The binder covered a surface of β-strands and loops on a glyoxalase-related protein domain-containing protein from Alphaproteobacteria. This surface included an exposed strand edge, a patch of phenylalanines and valines, and a cluster of arginines. All structures and changes in binding described here came from computation, not experiment.

Target sequence: MPHTPLPALETLKDQAKRLRARLAQEDQTISHSRALELIAAQYGFRDWNTLHAKVGNRPPLNPWMLGARVSGTYLGHKFTAEVISVQAIQNRPGYYRLTMKFDEPVDVVTFESFSAFRRRINCTIDETGRSPSKTSDGRPHVELSW

Starting minibinder: GKITLYINPFKDEDPMTIVLDLDKEGGKMSPEEYKNELLNQLRDIYAKQAQDDEDIKPDEITASLDGDIITITFTYNGETTTYEMDLSEADN

Structure prediction before any mutation:
């Protein structure tokens, strides 16, 4: 069976608390129940009860979770970021789609006269925090350091 | 001087900010060379993004030059989005 790497229940509950806090900073107050349901949706489950039942049978397999603070490199450029979305990929066990919001815009070009700044990226990573996509010299596009 | 261009060909919430610095170390280039370099960099960026995201890739990115005006065109799902960069309007 393909494994479904999910954080521990306490981690998921902490993610819900952080989501509520973040949304409240944006004048979008939600209930704790609603936050739990949003967390379940981010992991690809219909509802919290379904996710809760699944987690009870598996230990967490990755350190990046909704609301986590991470660092790493993207195309060789160092960053710090918040993970704002995490999704397991249904047909690729051991892989996750992340959305990261950079603390500072990242210049994704190394040419002196030309800069291209991004403030967030979507990426696919494995359980070690590395993208399967690689540069021509073999470096993963994304390497998480946490 | 610097020229700043904001592009968002897929209308997401975080547009890419392009800065061209005509005075940067690395030599001076002709308008044609700036156009070619910009096109190459954009193609590379979106090709890598498509590998990472797997969901979104422009069908085509092209560029043209008329005098000092670089026009960049993205084609996605039958629709085009066009951006202009006027090399003569660099900030001092």

The binder's second strand paired with the target's backbone from Ser113 to Phe117, while its first helix ran from the target's Phe111 to His141. Below, residues numbered up to 55 belong to the binder, and all higher numbers refer to the target. Each round was built on, and compared with, the best design so far.

## Round 1: E13D and T17I

E13D shortened a loop glutamate that formed a salt bridge with the target's Arg120, and T17I replaced a strand threonine whose backbone bonded to Phe117. Predicted binding improved, and both edits were kept. Both contacts persisted, Asp13 added a backbone hydrogen bond to Arg119, and Asp14 exchanged its bonds to the target's backbone for a salt bridge with Arg120. The shorter acid may have seated the loop better, although isoleucine's preference for strands could also have helped.

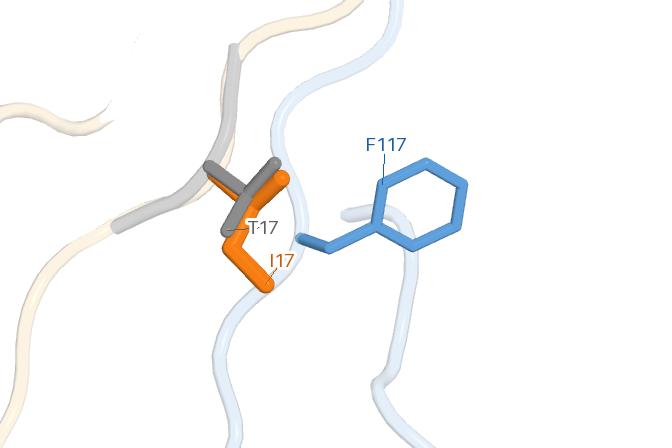
T17I beside the target's Phe117, with the old side chain gray, the new one orange and target residues blue. The close-ups each come from a single predicted structure, whose polar contacts are dashed; only those that persist from model to model count as bonds in the text.

## Round 2: L38H and D53S

L38H altered a helix leucine resting on the target's Phe114, and D53S a loop aspartate bonded to Arg97 and Asn122. The variant scored far below the best design so far. His38 still met Phe114, but Ser53 only lay against Asn122, without the hydrogen bond or the Arg97 salt bridge. Both the lost charge and a polar ring in a hydrophobic patch were plausible causes.

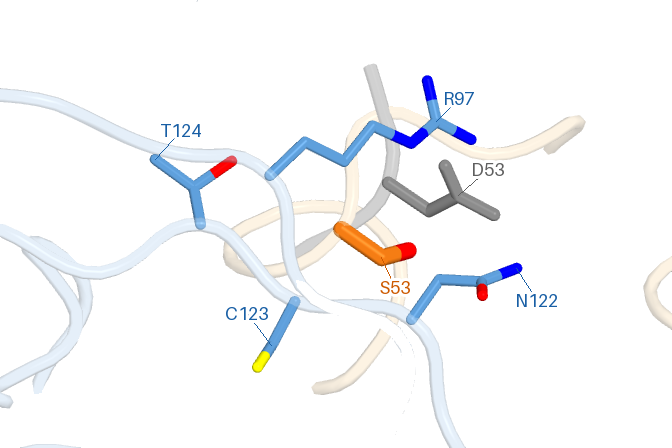
D53S with the target's Arg97 and Asn122.

## Round 3: V19L, L20T and D52S

V19L and L20T changed strand residues lying against Phe117 and Phe114, respectively, while D52S replaced a helix aspartate hydrogen-bonded to Ser133 and His141. Predicted binding was greatly reduced. The strand contacts survived, but Ser52 lost both bonds, and neighboring Gln51 let go of His141. Loosening this end of the helix probably contributed.

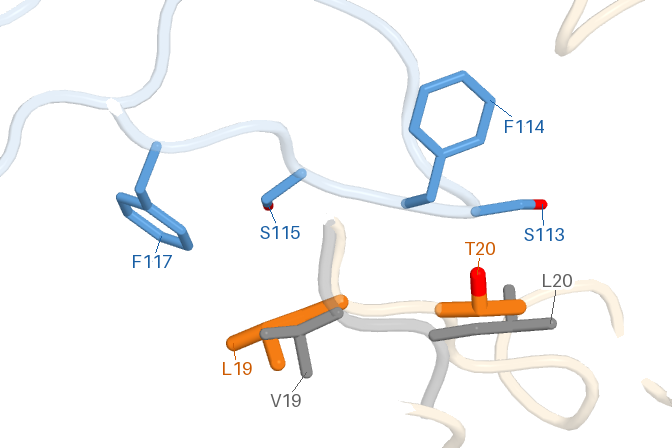
V19L and L20T opposite the target's Phe114 and Phe117.

## Round 4: D14E, I17M and Q49W

D14E lengthened a loop acid paired with Arg120, I17M changed the strand residue bonded to Phe117, and Q49W replaced a helix glutamine hydrogen-bonded to Arg118. Together they were predicted to be deleterious. Met17 gained packing against Phe117, but Glu14 and Trp49 merely leaned on their arginines. The added bulk apparently did not repay the lost polar bonds.

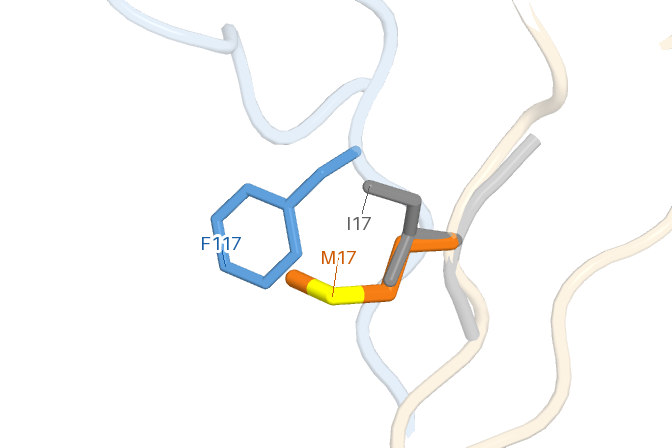
I17M next to the target's Phe117.

## Round 5: Y34L and I45V

In the helix, Y34L replaced a tyrosine that grazed Ser113, and I45V trimmed an isoleucine touching Val108 and Val109. Predicted binding was essentially unchanged, and the edits were not adopted. Leu34 had no lasting target contact and Val45 reached only Val108, suggesting that the lost contacts mattered little.

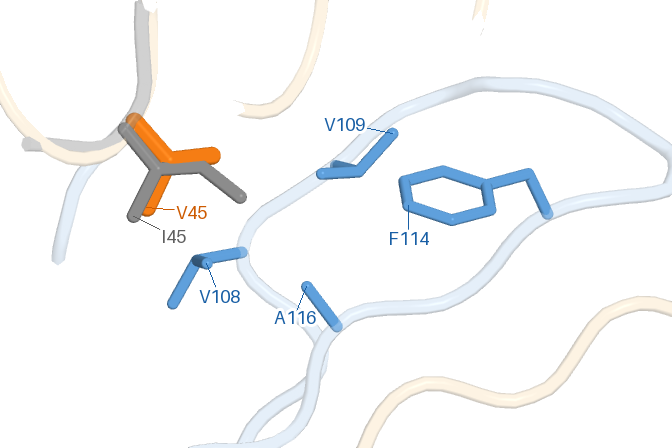
I45V near the target's Val108 and Val109.

## Round 6: D13N, L20E and E37Q

D13N neutralized the loop acid bonded to Arg119 and Arg120, L20E put a charge where leucine met Phe114, and E37Q changed a helix residue against Phe111. The variant came out far behind in the prediction. It could not be placed reliably on the target, so its contacts were unknown. Burying a carboxylate beside phenylalanine and giving up a salt bridge were both possible costs.

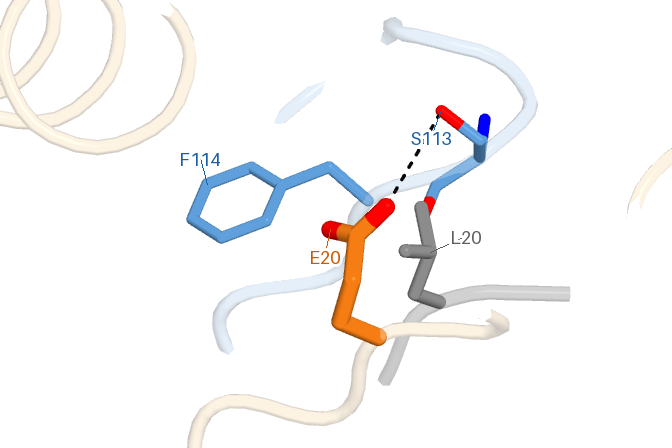
L20E with the target's Ser113 and Phe114.

## Round 7: D14Q and P15I

D14Q removed a charge paired with Arg120, and P15I replaced the adjacent loop proline, which rested on Arg119. The pair was predicted to destabilize the complex. Gln14 touched Arg120 without a salt bridge, and Ile15 only skimmed the target. The loop may have depended on the charge, on proline's rigidity, or on both.

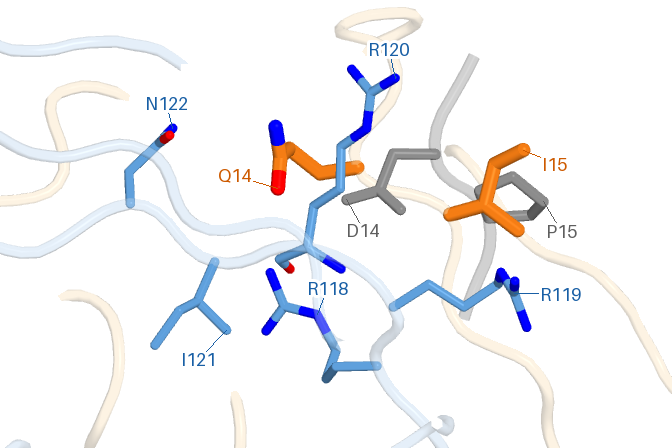
D14Q and P15I alongside the target's Arg118, Arg119 and Arg120.

## Round 8: D13Y, V19N and D52Q

D13Y replaced the loop partner of Arg119 and Arg120, V19N a strand valine bonded to Ser115 and lying on Phe117, and D52Q the helix partner of Ser133 and His141. Predicted binding fell sharply. No trustworthy arrangement of the complex emerged to explain this, though removing two acids from a binder facing so many arginines may have contributed.

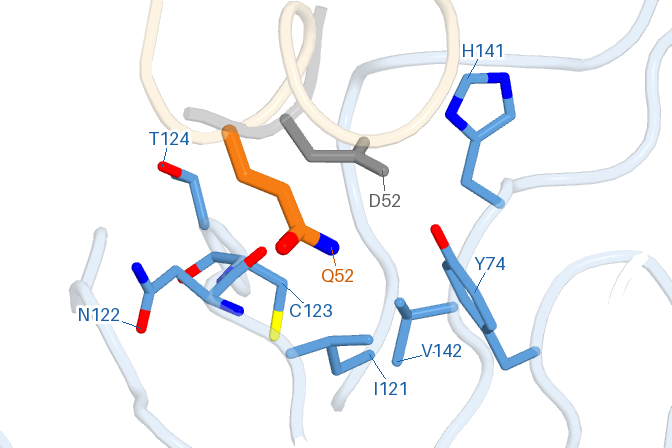
D52Q, with the variant laid onto the earlier design's pose, near the target's Thr124 and His141.

## Round 9: D13E and D52E

D13E and D52E each lengthened an aspartate, the first bonded to Arg119 and Arg120, the second to Ser133 and His141. This design scored far below the best design so far. Glu13 scarcely reached Arg120. Glu52 kept a bond to His141 and gained bonds to Thr124 but lost Ser133, while Gln51 lost contact with His141. Since charge was conserved, side-chain length probably mattered at one or both sites.

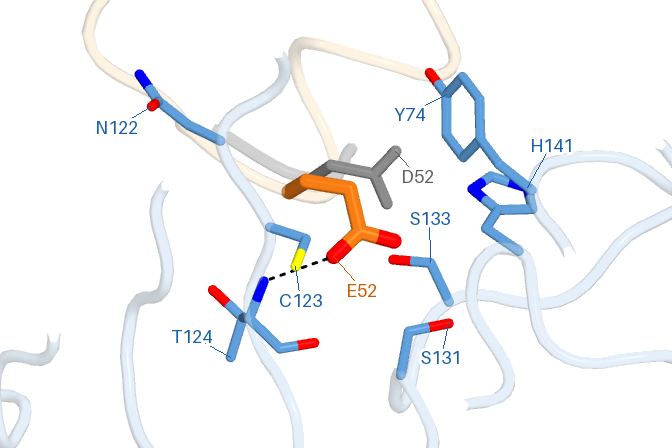
D52E among the target's Thr124, Ser133 and His141.

## Round 10: D13E, Q41I and D53I

D13E again lengthened the partner of Arg119 and Arg120, now with Q41I at a helix contact with Phe114 and D53I at the acid bonded to Arg97 and Asn122. The combination was predicted to be strongly deleterious. Ile41 nestled against Val109, Phe111 and Phe114, but Glu13 and Ile53 lost the aspartates' bonds. Those losses seemingly outweighed any benefit of broader hydrophobic contact.

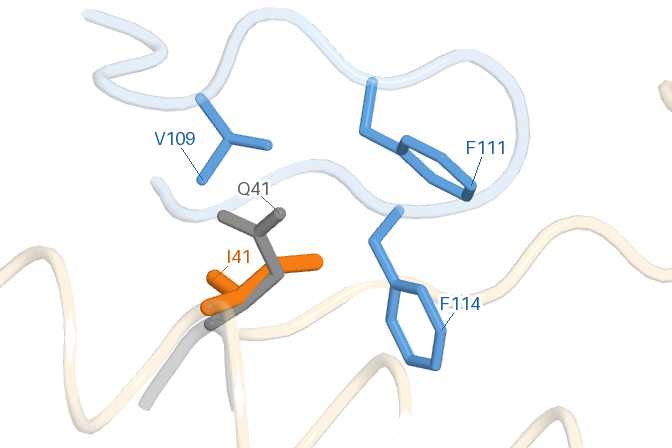
Q41I with the target's Val109, Phe111 and Phe114.

## Round 11: K48D and Q49Y

K48D reversed the charge of a helix lysine lying across Leu75 and His141, and Q49Y replaced the glutamine bonded to Arg118. A large reduction in predicted binding followed. Tyr49 retained a hydrogen bond to Arg118, but Asp48 no longer reached Leu75, and Glu54 lost its salt bridge with Arg97. Aspartate lacks lysine's long nonpolar stem, which may have mattered, as may tyrosine's bulk.

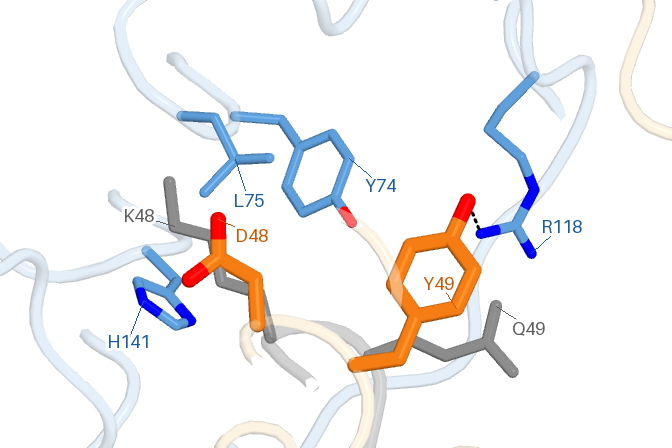
K48D and Q49Y near the target's Leu75, Arg118 and His141.

## Round 12: D14R and I17V

D14R reversed a loop charge paired with Arg120, and I17V shortened the strand residue bonded to Phe117. The variant came out behind in the prediction. Val17 preserved the backbone bond, whereas Arg14 lay against Arg120 and Asn122, close to the positive Arg118. Exchanging attraction for repulsion was the likeliest cause.

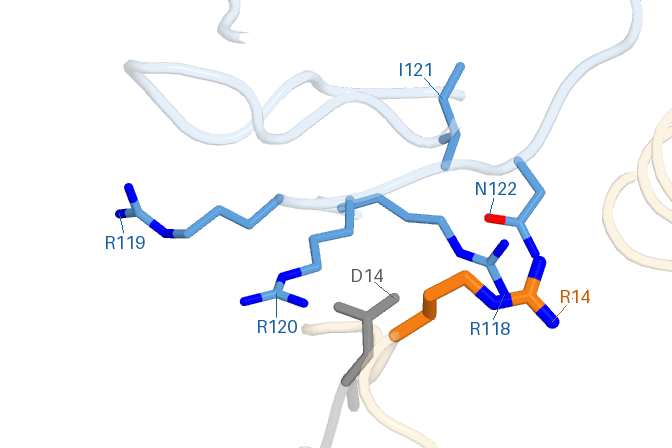
D14R beside the target's Arg118, Arg120 and Asn122.

## Round 13: L38P, K48H and Q49P

L38P, K48H and Q49P all fell in the helix, where Leu38 had touched Phe114, Lys48 had met Leu75 and His141, and Gln49 had bonded to Arg118. They were predicted to destabilize the complex severely. The model gave no dependable placement for the binder. Proline cannot donate a backbone hydrogen bond, so two of them probably disrupted the helix.

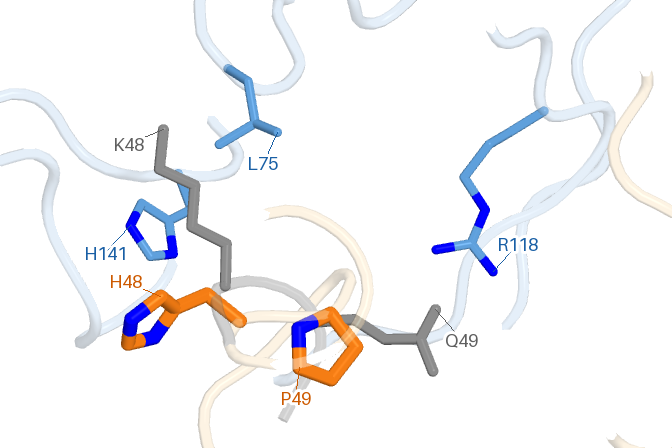
K48H and Q49P with the target's Leu75, Arg118 and His141.

## Round 14: E25K, Q49E and E54G

E25K changed a loop glutamate near the target's Glu112, Q49E the glutamine bonded to Arg118, and E54G a loop glutamate paired with Arg97. The design came out ahead in the prediction, and all three edits were carried forward. Glu49 formed a salt bridge with Arg118, while Lys25 and Gly54 only brushed Ser113 and Arg97, respectively. The new charge pair and relief of repulsion near Glu112 may have outweighed the lost bridge, but no edit was tested alone.

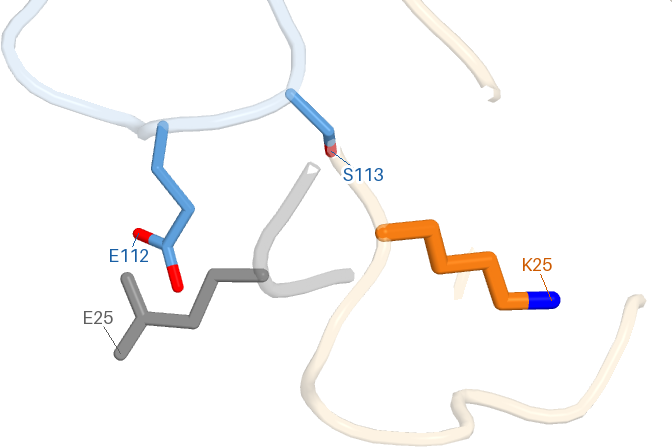
E25K near the target's Glu112 and Ser113.

## Round 15: V19E and D21N

V19E and D21N altered strand residues whose backbones bonded to Ser115 and Ser113, with Val19 also touching Phe117. The pair was predicted to be about neutral and was not retained. All these contacts remained, probably because strand pairing relies on main-chain atoms and glutamate's stem could still lie along the ring.

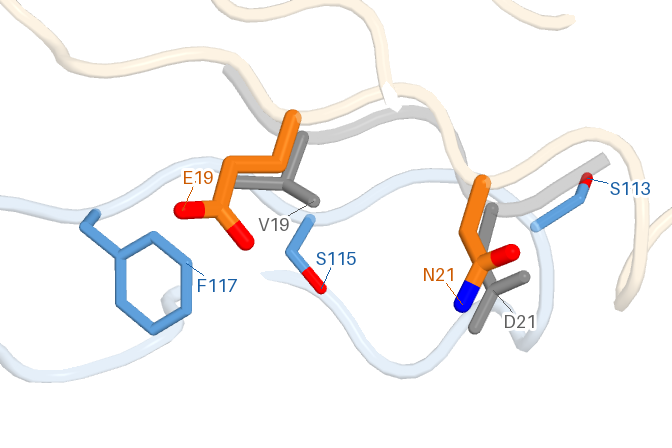
V19E and D21N opposite the target's Ser113, Ser115 and Phe117.

## Round 16: E37G and E49M

E37G removed a helix side chain resting on Phe111, and E49M replaced the acid paired with Arg118. Predicted binding was reduced. Gly37 made no persistent contact, and Met49 touched Arg118 without a salt bridge. Either loss could have been responsible, as could glycine's tendency to weaken helices.

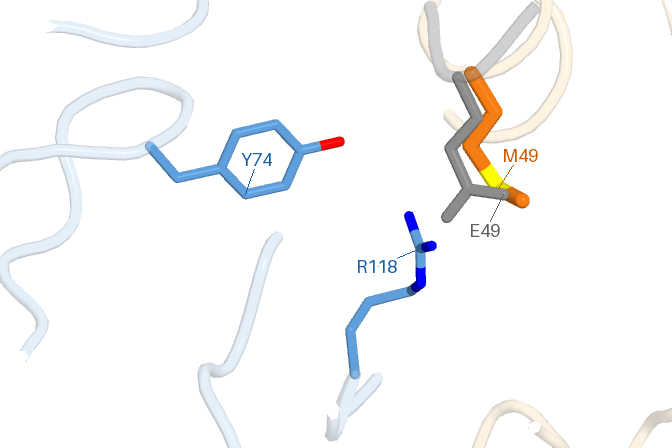
E49M with the target's Tyr74 and Arg118.

## The final design

The best design overall came from round 14. It carried E13D, T17I, E25K, Q49E and E54G, scored above the start in predicted binding, and had a confidently modelled interface.

Final sequence: GKITLYINPFKDDDPMIIVLDLDKKGGKMSPEEYKNELLNQLRDIYAKEAQDDGDIKPDEITASLDGDIITITFTYNGETTTYEMDLSEADN

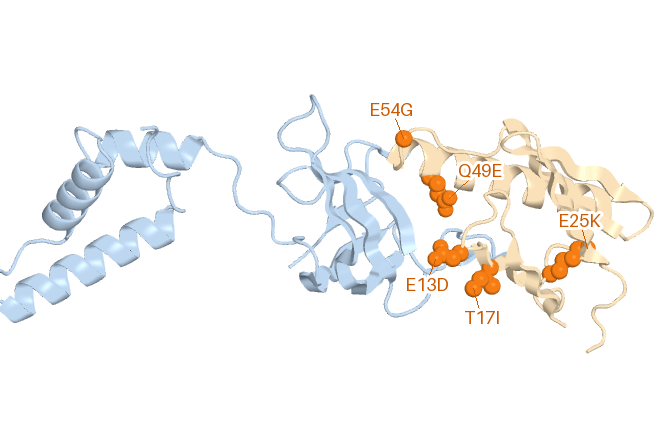
The whole final complex, with the target pale blue, the binder pale orange and side chains that differ from the start as orange spheres.

Because edits always came in groups, preferences at single positions remained inferences. The predictions favored a binder strand paired with the target through the backbones of positions 17, 19 and 21, the last two tolerating other side chains. Beside it, Ile18, Leu20 and Leu38 gave Phe114 nonpolar partners, Met29 and Glu37 covered Phe111, Ile45 met the valines, and the long side chain of Lys48 reached Leu75.

Around this core, the predictions favored acids of the appropriate length: aspartates at 13 and 14 for Arg120, glutamate at 49 for Arg118, aspartate at 52 for Ser133 and His141, and aspartate at 53 for Arg97 and Asn122. They disfavored designs that neutralized these acids, lengthened those at 13, 14 or 52, placed like charges near Arg118 or Glu112, made positions 20 or 38 polar, or put proline or glycine within the helix.